User: The target is ubiquitin conjugation factor E4 A from Protostomia: MDPPDEFLDPIMSSLMMDPVVLPSSRITVDRSTIARHLLSDQSDPFNRSPLTMDQVKRDVELKAKIDAWIKEKREEHAAKLSSEEVKSTAD

The starting binder is an antibody Fv: VH: EVQLQESGAELMKPGASVKISCKATGYLIKYFATEWIKQRPGHSLEWIGEIGPYADEAYYNEKVKGKVTFTADASSNTAYMQLSSLTSEDSAVYYCARYHFDYDYWGQGTTLTVSS VL: DIELTQSPATLSVTPGDSVSLSCRASQSVSRYLHWYQQKSHESPRLLIKYASKRLSGIPSRFSGSGSGTDFTLSINSVETEDFGVYFCQQSKKRPLTFGGGTKLDIK

Modelled complex:
Amino acid sequence: MDPPDEFLDPIMSSLMMDPVVLPSSRITVDRSTIARHLLSDQSDPFNRSPLTMDQVKRDVELKAKIDAWIKEKREEHAAKLSSEEVKSTAD
Amino acid sequence: EVQLQESGAELMKPGASVKISCKATGYLIKYFATEWIKQRPGHSLEWIGEIGPYADEAYYNEKVKGKVTFTADASSNTAYMQLSSLTSEDSAVYYCARYHFDYDYWGQGTTLTVSS
Amino acid sequence: DIELTQSPATLSVTPGDSVSLSCRASQSVSRYLHWYQQKSHESPRLLIKYASKRLSGIPSRFSGSGSGTDFTLSINSVETEDFGVYFCQQSKKRPLTFGGGTKLDIK
């Protein structure tokens, strides 16, 4: 299933499991992505201003939206598999 | 692919106001900051400021305080810069831009000419 | 505001020459110094970020060095496509500021 663009890390294009806000650019990325970047450069990758890890803040609201979306898709997948199993056994 | 398309050239009189647009394709502007840069003929680039994601907060260079207002419209995927009380010092090319980890994206520039 | 002073203002060269462009900051910007190229009637193009990191797709003849207040952009064996104006830009502190530029002309 394709996640909404809003849920994707703008650097890695992968679903953000722990979204954090970069205070200078105010762009949200996955915590793992910015942690790795900060090992190389102590900067905000989107405006190149200084940044350290203690300055990022969790995006709790976005995390909740992502978690709800994941739960919804897992439930849809489980329902699809149950439907396919019923059809197979009916034959 | 990412592109920023700015509005066309403007010829204005002193004292007027103008609104320059910056339409994005290839991404949704509501998730990113949009930068604005001024370049007068024969001069260097001057950072005017930026409007943040969700049009949540704007930062202005002190030199343009009271002259410039940033807005954005998510439904049209377009950022705007309004300049007021125009003078000949406002004659310049104005760029919008989005900085990215690996690459900058810049509009083509909007030429503003203010003459009496 | 952090002032960036570029020198020389104009540099006339023959293709094949190697050149160095200077950028000096009024206070330390650490490595938060970047280099742009602007050709006539075009938008600026980022070449080097964080003093020395060349962007993908930028020819290897471009290199950057320096830290703190003194920075250099080097072009080894200039090509005809390299003509234009080069700006340094700092991102250490708002407002972001640019140098005055160095114009690279054919001799």

Where do they meet?

Advisor: Mainly along the target's loop from Asp41 to Pro50, with further contacts around Pro10 and Arg26. All structures and binding outcomes here are computed predictions, not measurements. Binder residues are marked heavy or light, and numbering runs sequentially along each chain.

User: Light Ser91 rests against target Arg48 and hydrogen-bonds to its backbone. Is binding impaired by p.Ser91Thr?

Advisor: Yes, it is predicted to be impaired. No reliable pose emerges, so crowding by threonine's extra methyl is only a possibility. The starting design remains the reference, the best so far.

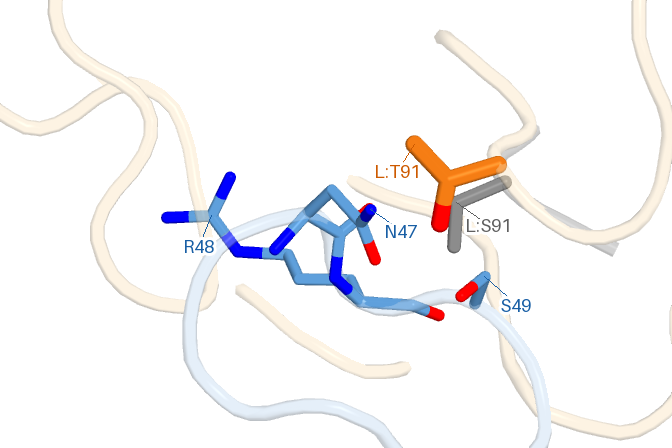
Light p.Ser91Thr overlaid near target Arg48, with the old side chain gray, the new one orange and target residues blue. Only one of the repeated predictions is pictured each time, with dashes for its possible hydrogen bonds; the description keeps to bonds found in a majority of the models.

User: Light Lys53 hydrogen-bonds to target Ser40 and forms a salt bridge with Asp41. Tell me if p.Lys53His compromises binding.

Advisor: Yes, predicted binding is compromised, and the variant's placement is uncertain. Histidine, shorter and mostly neutral, probably cannot replace lysine's charge pairing.

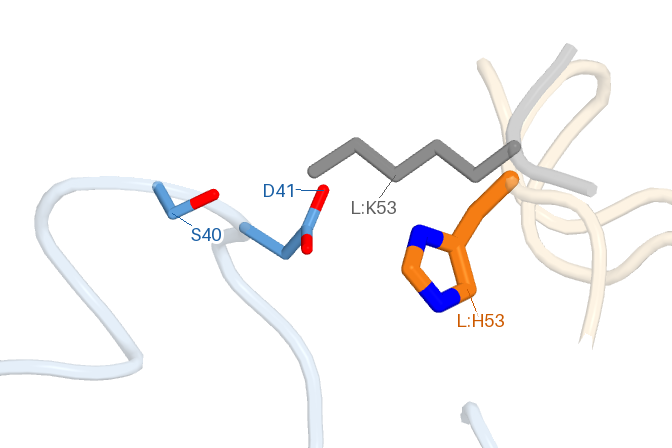
Light p.Lys53His overlaid near target Ser40 and Asp41.

User: Heavy Tyr99 lies against target Asn47. Suppose p.Tyr99Gln were introduced. What would happen to binding?

Advisor: It would likely weaken. There is no dependable pose to inspect, but a polar amide may pack less well here than the ring.

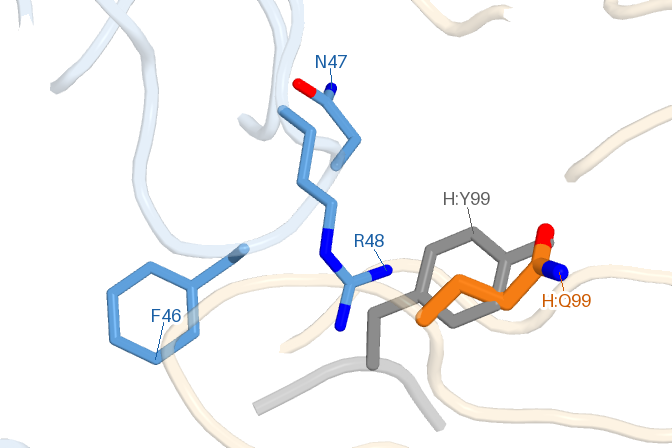
Heavy p.Tyr99Gln overlaid near target Phe46, Asn47 and Arg48.

User: Would heavy p.Tyr99His, at that same contact with target Asn47, hurt how the binder sticks?

Advisor: Yes, it's predicted to hurt, again without a settled pose. A ring alone is apparently insufficient, and both replacements may be too polar.

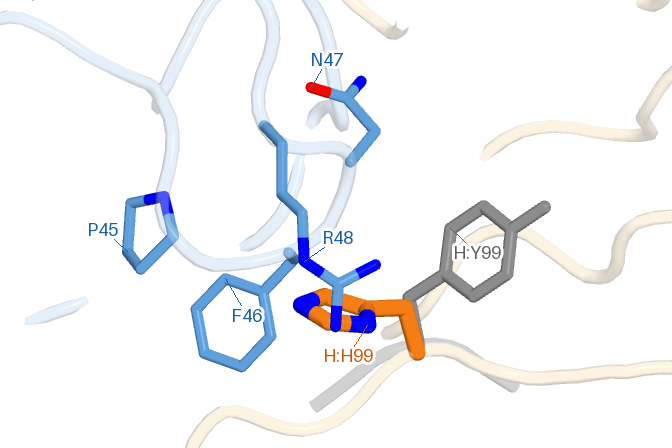
Heavy p.Tyr99His overlaid near target Pro45 through Arg48.

User: Light Tyr32 hydrogen-bonds to the target's Gln42 backbone and touches Gln42, Ser43, Ser49 and Pro50. Is binding impaired by p.Tyr32Thr?

Advisor: Yes, in the prediction. The new contacts are unclear, but threonine is probably too short to span both sides of this loop.

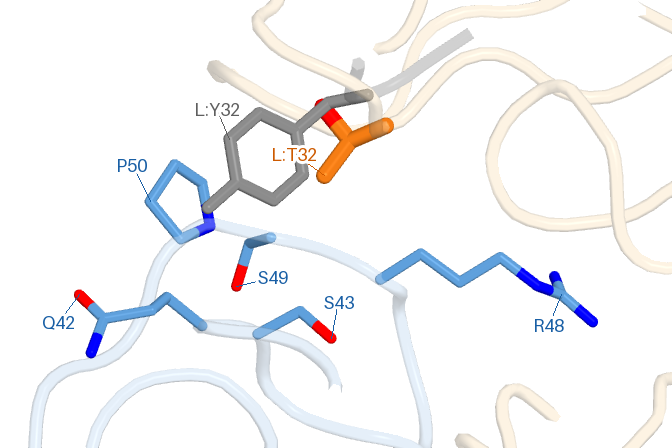
Light p.Tyr32Thr overlaid near target Gln42, Ser43, Ser49 and Pro50.

User: Heavy Leu28 has no consistent contact with the target. Tell me if p.Leu28Lys compromises binding.

Advisor: It doesn't; it strengthens predicted binding, and this variant becomes the reference. The lysine forms a salt bridge with target Asp5. That plausibly outweighs the packing lost between heavy Glu57 and target Arg26, and between heavy Phe101 and target His37.

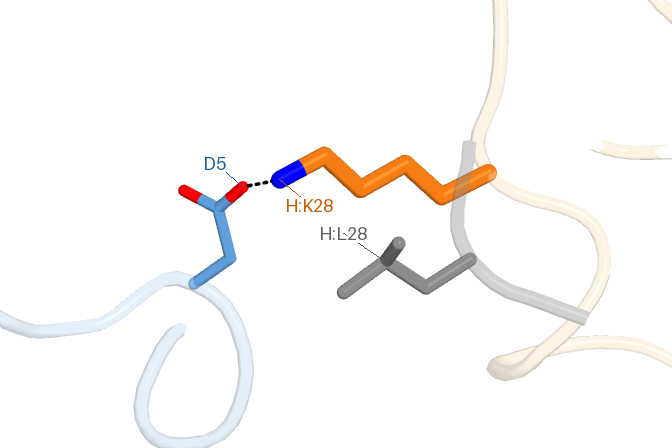
Heavy p.Leu28Lys beside target Asp5.

User: Light Leu96 also lacks a regular target partner. Suppose p.Leu96Phe were added. What would happen?

Advisor: Binding would likely improve, so the mutation joins the reference. The larger ring reaches target Arg48, and the binder repositions. Heavy Ala33 gains a backbone-to-backbone hydrogen bond with target Phe46, while heavy Tyr31 trades packing against target Glu6 for Pro10 and Phe46. Heavy Phe32 leaves target Pro10 and Ile27. The benefit may come from this whole rearrangement as well as the ring itself.

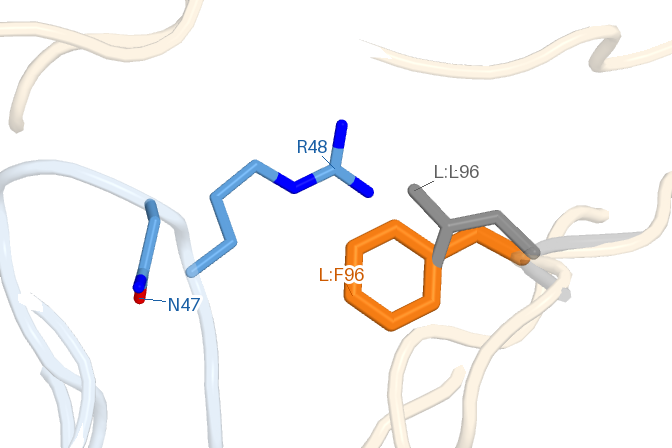
Light p.Leu96Phe near target Asn47 and Arg48, with the old binder overlaid on the new pose.

User: Heavy Glu57 has a salt bridge to target Arg26. Would p.Glu57Asp hurt binding?

Advisor: No, likely no real effect. Aspartate keeps the bridge, suggesting that charge matters more than length here. The reference retains glutamate.

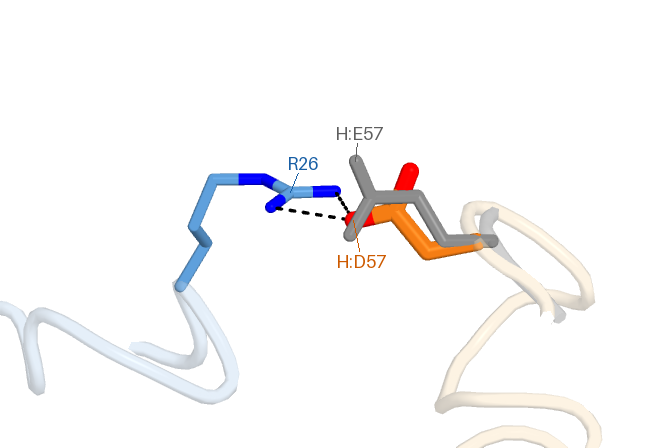
Heavy p.Glu57Asp beside target Arg26.

User: Heavy Ala33 has that backbone bond to target Phe46 and also touches Asn47. Is binding impaired by p.Ala33Leu?

Advisor: Yes, predicted binding is severely impaired. Leucine contacts target Phe46, Asn47 and Arg48, but the binder moves and the backbone bond disappears. Heavy Asp56 and Glu57 lose their salt bridges to target Arg26, and light Tyr32 loses its bond to target Gln42. The added bulk seems to disturb a close fit, despite new packing by heavy Lys28 and Phe32.

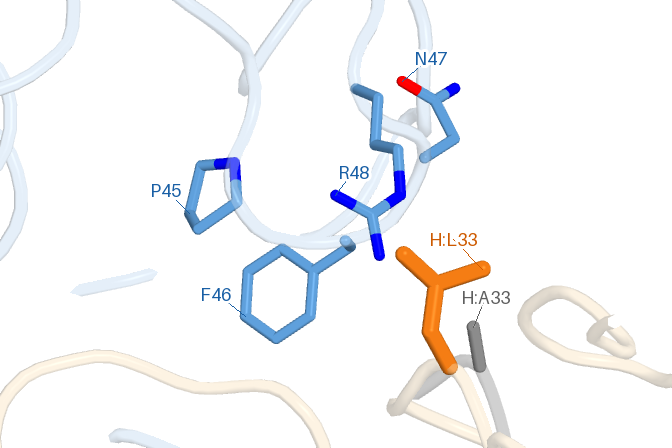
Heavy p.Ala33Leu near target Pro45 through Arg48, with the old binder overlaid on the new pose.

User: Heavy Tyr54 touches target Ile27. Light Tyr32 hydrogen-bonds to target Gln42 and touches Pro50, while light Tyr50 hydrogen-bonds to target Ser43 and touches Asp41. Tell me if heavy p.Tyr54Arg with light p.Tyr32Phe and p.Tyr50Phe compromises binding.

Advisor: Yes, modelled binding is badly compromised, with no trustworthy pose. Both phenylalanines lack the hydrogen-bonding hydroxyl, and arginine brings charge to a nonpolar contact. Any of these could contribute, but their effects cannot be separated.

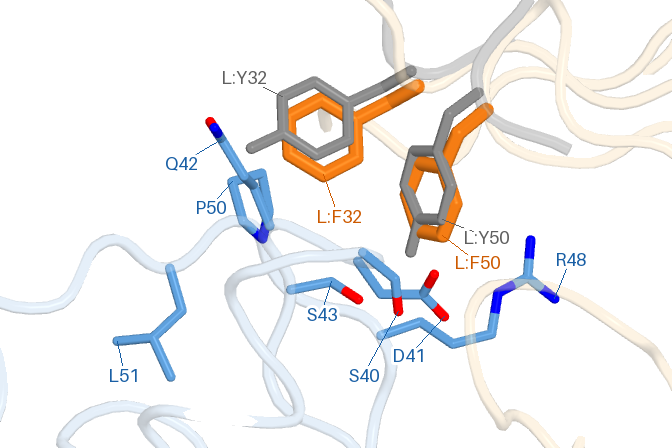
Light p.Tyr32Phe and p.Tyr50Phe overlaid near target Asp41, Gln42, Ser43 and Pro50.

User: Heavy Ala33 meets target Phe46 and Asn47, light Tyr32 meets target Gln42 and Pro50, and light Phe96 meets target Arg48. Suppose heavy p.Ala33Val came with light p.Tyr32Met and p.Phe96Asp. What would happen?

Advisor: Binding would probably weaken greatly, and the variant cannot be placed reliably. Losing two aromatic rings and adding a branched side chain at a close contact are all plausible causes, none of them isolated.

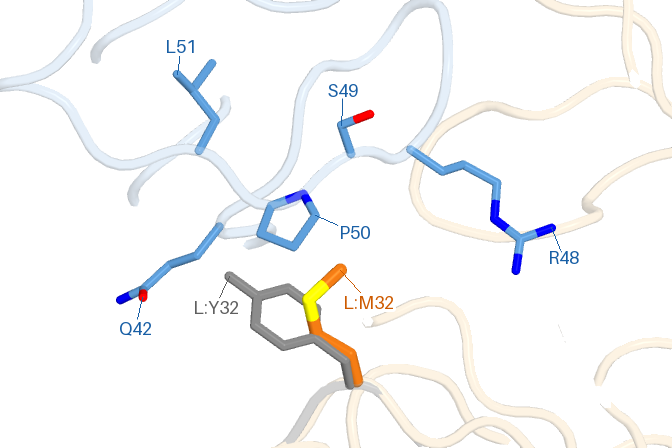
Light p.Tyr32Met overlaid near target Gln42 and Pro50.

User: In the current reference, heavy Tyr99 lies against target Arg48. Would p.Tyr99Ile hurt how the binder sticks?

Advisor: No, it's actually expected to help, making this the new reference. Isoleucine keeps that contact, and heavy Phe101 gains packing against target Pro45. A compact hydrophobic residue may suit this spot better than polar glutamine or histidine, although those variants precede the change in pose.

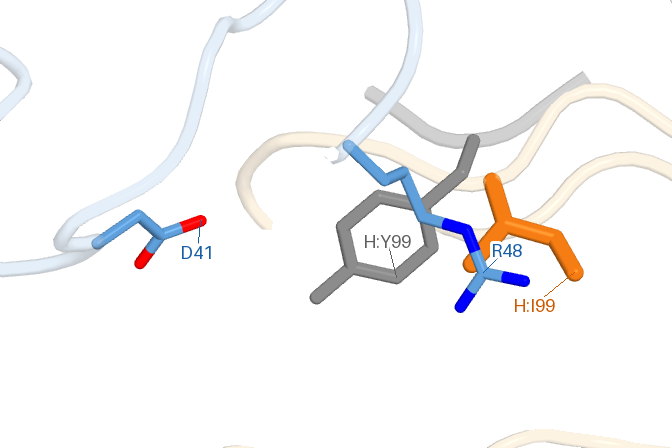
Heavy p.Tyr99Ile near target Asp41 and Arg48.

User: Heavy Phe101 nestles against target Ile11, His37 and Pro45. Heavy Ala33 still meets target Phe46 and Asn47, and light Ser91 now only grazes target Arg48 and Pro50. Is binding impaired by heavy p.Ala33Leu and p.Phe101Leu with light p.Ser91Thr?

Advisor: Yes, a large loss is predicted. In an altered pose, heavy Leu33 touches target Phe46 and Arg48 without the backbone bond, heavy Leu101 keeps only target Ile11, and light Thr91 skims target Arg48. Heavy Glu50 gains a salt bridge to that arginine, but heavy Tyr54 and Ile99 lose packing and light Tyr32 loses its hydrogen bond. Heavy Leu33 is a reasonable suspect given its effect alone, though the others may contribute.

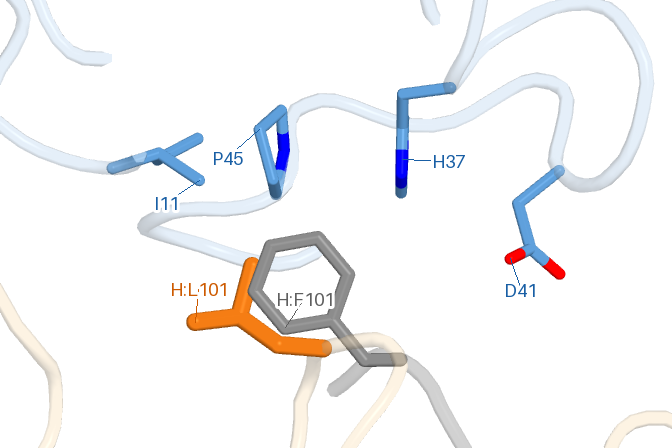
Heavy p.Phe101Leu near target Ile11, His37 and Pro45.

User: Heavy His100 just brushes target Pro45, as light Lys92 does target Pro50, and heavy Phe101 has the same three partners. Tell me if heavy p.His100Ala and p.Phe101Leu with light p.Lys92Tyr compromise binding.

Advisor: They don't; predicted binding strengthens, and all three enter the reference. Heavy Ala100 sits against target Phe46, and heavy Leu101 exchanges the ring's packing for a backbone-to-backbone hydrogen bond with target Pro45. Light Tyr92 hardly reaches target Pro50. Smaller side chains may let the heavy loop approach more closely, but no single mutation can take the credit.

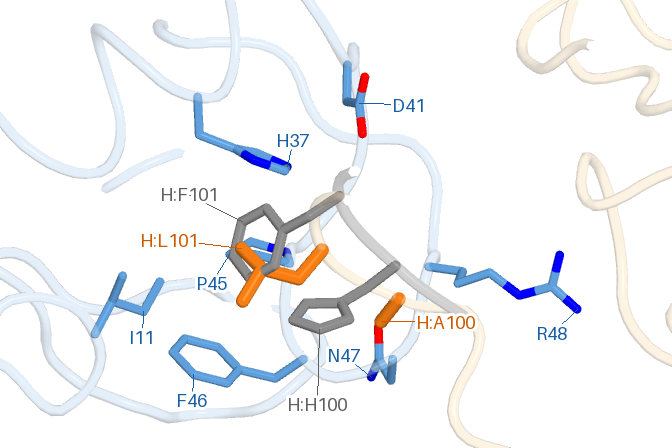
Heavy p.His100Ala and p.Phe101Leu near target Ile11, His37, Pro45 and Phe46.

User: Heavy Gly52 has no stable target contact, heavy Ala33 meets target Phe46 and Asn47, and light Ser91 grazes target Arg48 and Pro50. Suppose heavy p.Ala33Leu and p.Gly52Leu were introduced with light p.Ser91Thr. What would happen to binding?

Advisor: Probably little change at all, so the reference stands. The binder resettles, with heavy Leu33 against target Ser25, Phe46 and Asn47, and heavy Leu52 against target Arg26 and Ile27. Light Thr91 hydrogen-bonds to the target's Arg48 backbone. These gains may offset the losses, which include the backbone bond to target Phe46 and heavy Glu35's salt bridge to target Arg48.

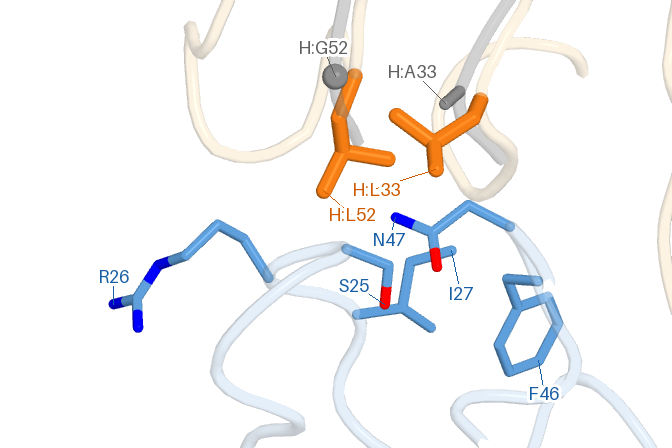
Heavy p.Ala33Leu and p.Gly52Leu near target Arg26, Ile27, Phe46 and Asn47, with the old binder overlaid on the new pose.

User: With light Ser91 only grazing target Arg48 and Pro50, would p.Ser91Thr alone hurt this reference?

Advisor: Yes, it's predicted to hurt, so serine stays. Threonine makes the same faint contacts. Light Tyr36 gains a hydrogen bond to target Arg48 and light Tyr50 gains packing against target Ser43, but light Phe96 loses its contact with the arginine. The extra methyl may unsettle the fit there.

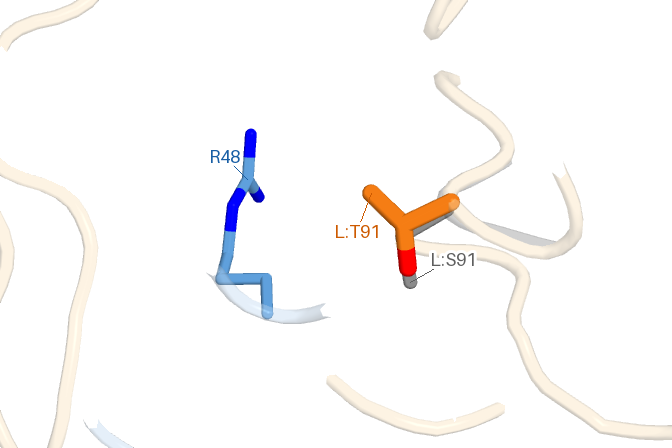
Light p.Ser91Thr beside target Arg48.

User: Which design is best overall?

Advisor: The one carrying heavy p.Leu28Lys, p.Tyr99Ile, p.His100Ala and p.Phe101Leu with light p.Lys92Tyr and p.Leu96Phe. Its interface is modelled with confidence, and its predicted binding is far better than the starting design's.

Its sequence is: VH: EVQLQESGAELMKPGASVKISCKATGYKIKYFATEWIKQRPGHSLEWIGEIGPYADEAYYNEKVKGKVTFTADASSNTAYMQLSSLTSEDSAVYYCARIALDYDYWGQGTTLTVSS VL: DIELTQSPATLSVTPGDSVSLSCRASQSVSRYLHWYQQKSHESPRLLIKYASKRLSGIPSRFSGSGSGTDFTLSINSVETEDFGVYFCQQSYKRPFTFGGGTKLDIK

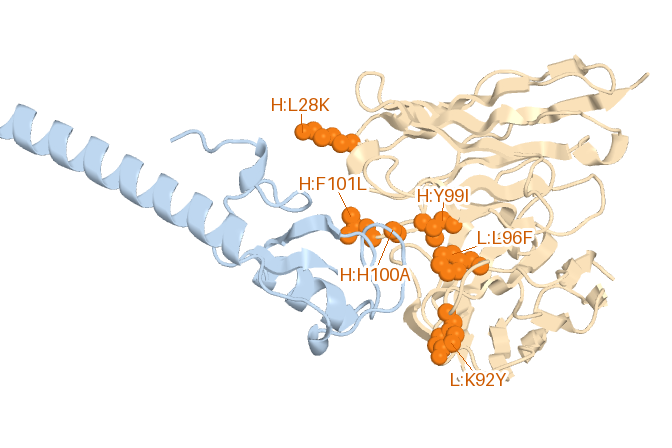
The final complex, with the target pale blue, the binder pale orange and side chains that differ from the start as orange spheres.

User: What does this target want from a binder?

Advisor: The predictions favor close backbone pairing, from heavy Ala33 to target Phe46 and from heavy Leu101 to target Pro45, with a small heavy Ala100 alongside. They also favor surrounding target Arg48 with hydrophobic heavy Ile99, aromatic light Phe96, acidic heavy Glu35 and polar light Gln89.

Around that core, light Tyr32 and Tyr50 supply rings and hydrogen bonds at target Gln42 and Ser43. Acids at heavy 56 and 57 pair with target Arg26, while lysines at light 49 and 53 suit target Asp41 and Ser40. Lysine is also favored at heavy 28, although its salt bridge does not persist in the final model.

The predictions argue against polar replacements at heavy 99, histidine at light 53, and threonine as a lone change at light 32 or 91. They also discourage bulk at heavy 33, which breaks even only in one combination that gains contacts elsewhere.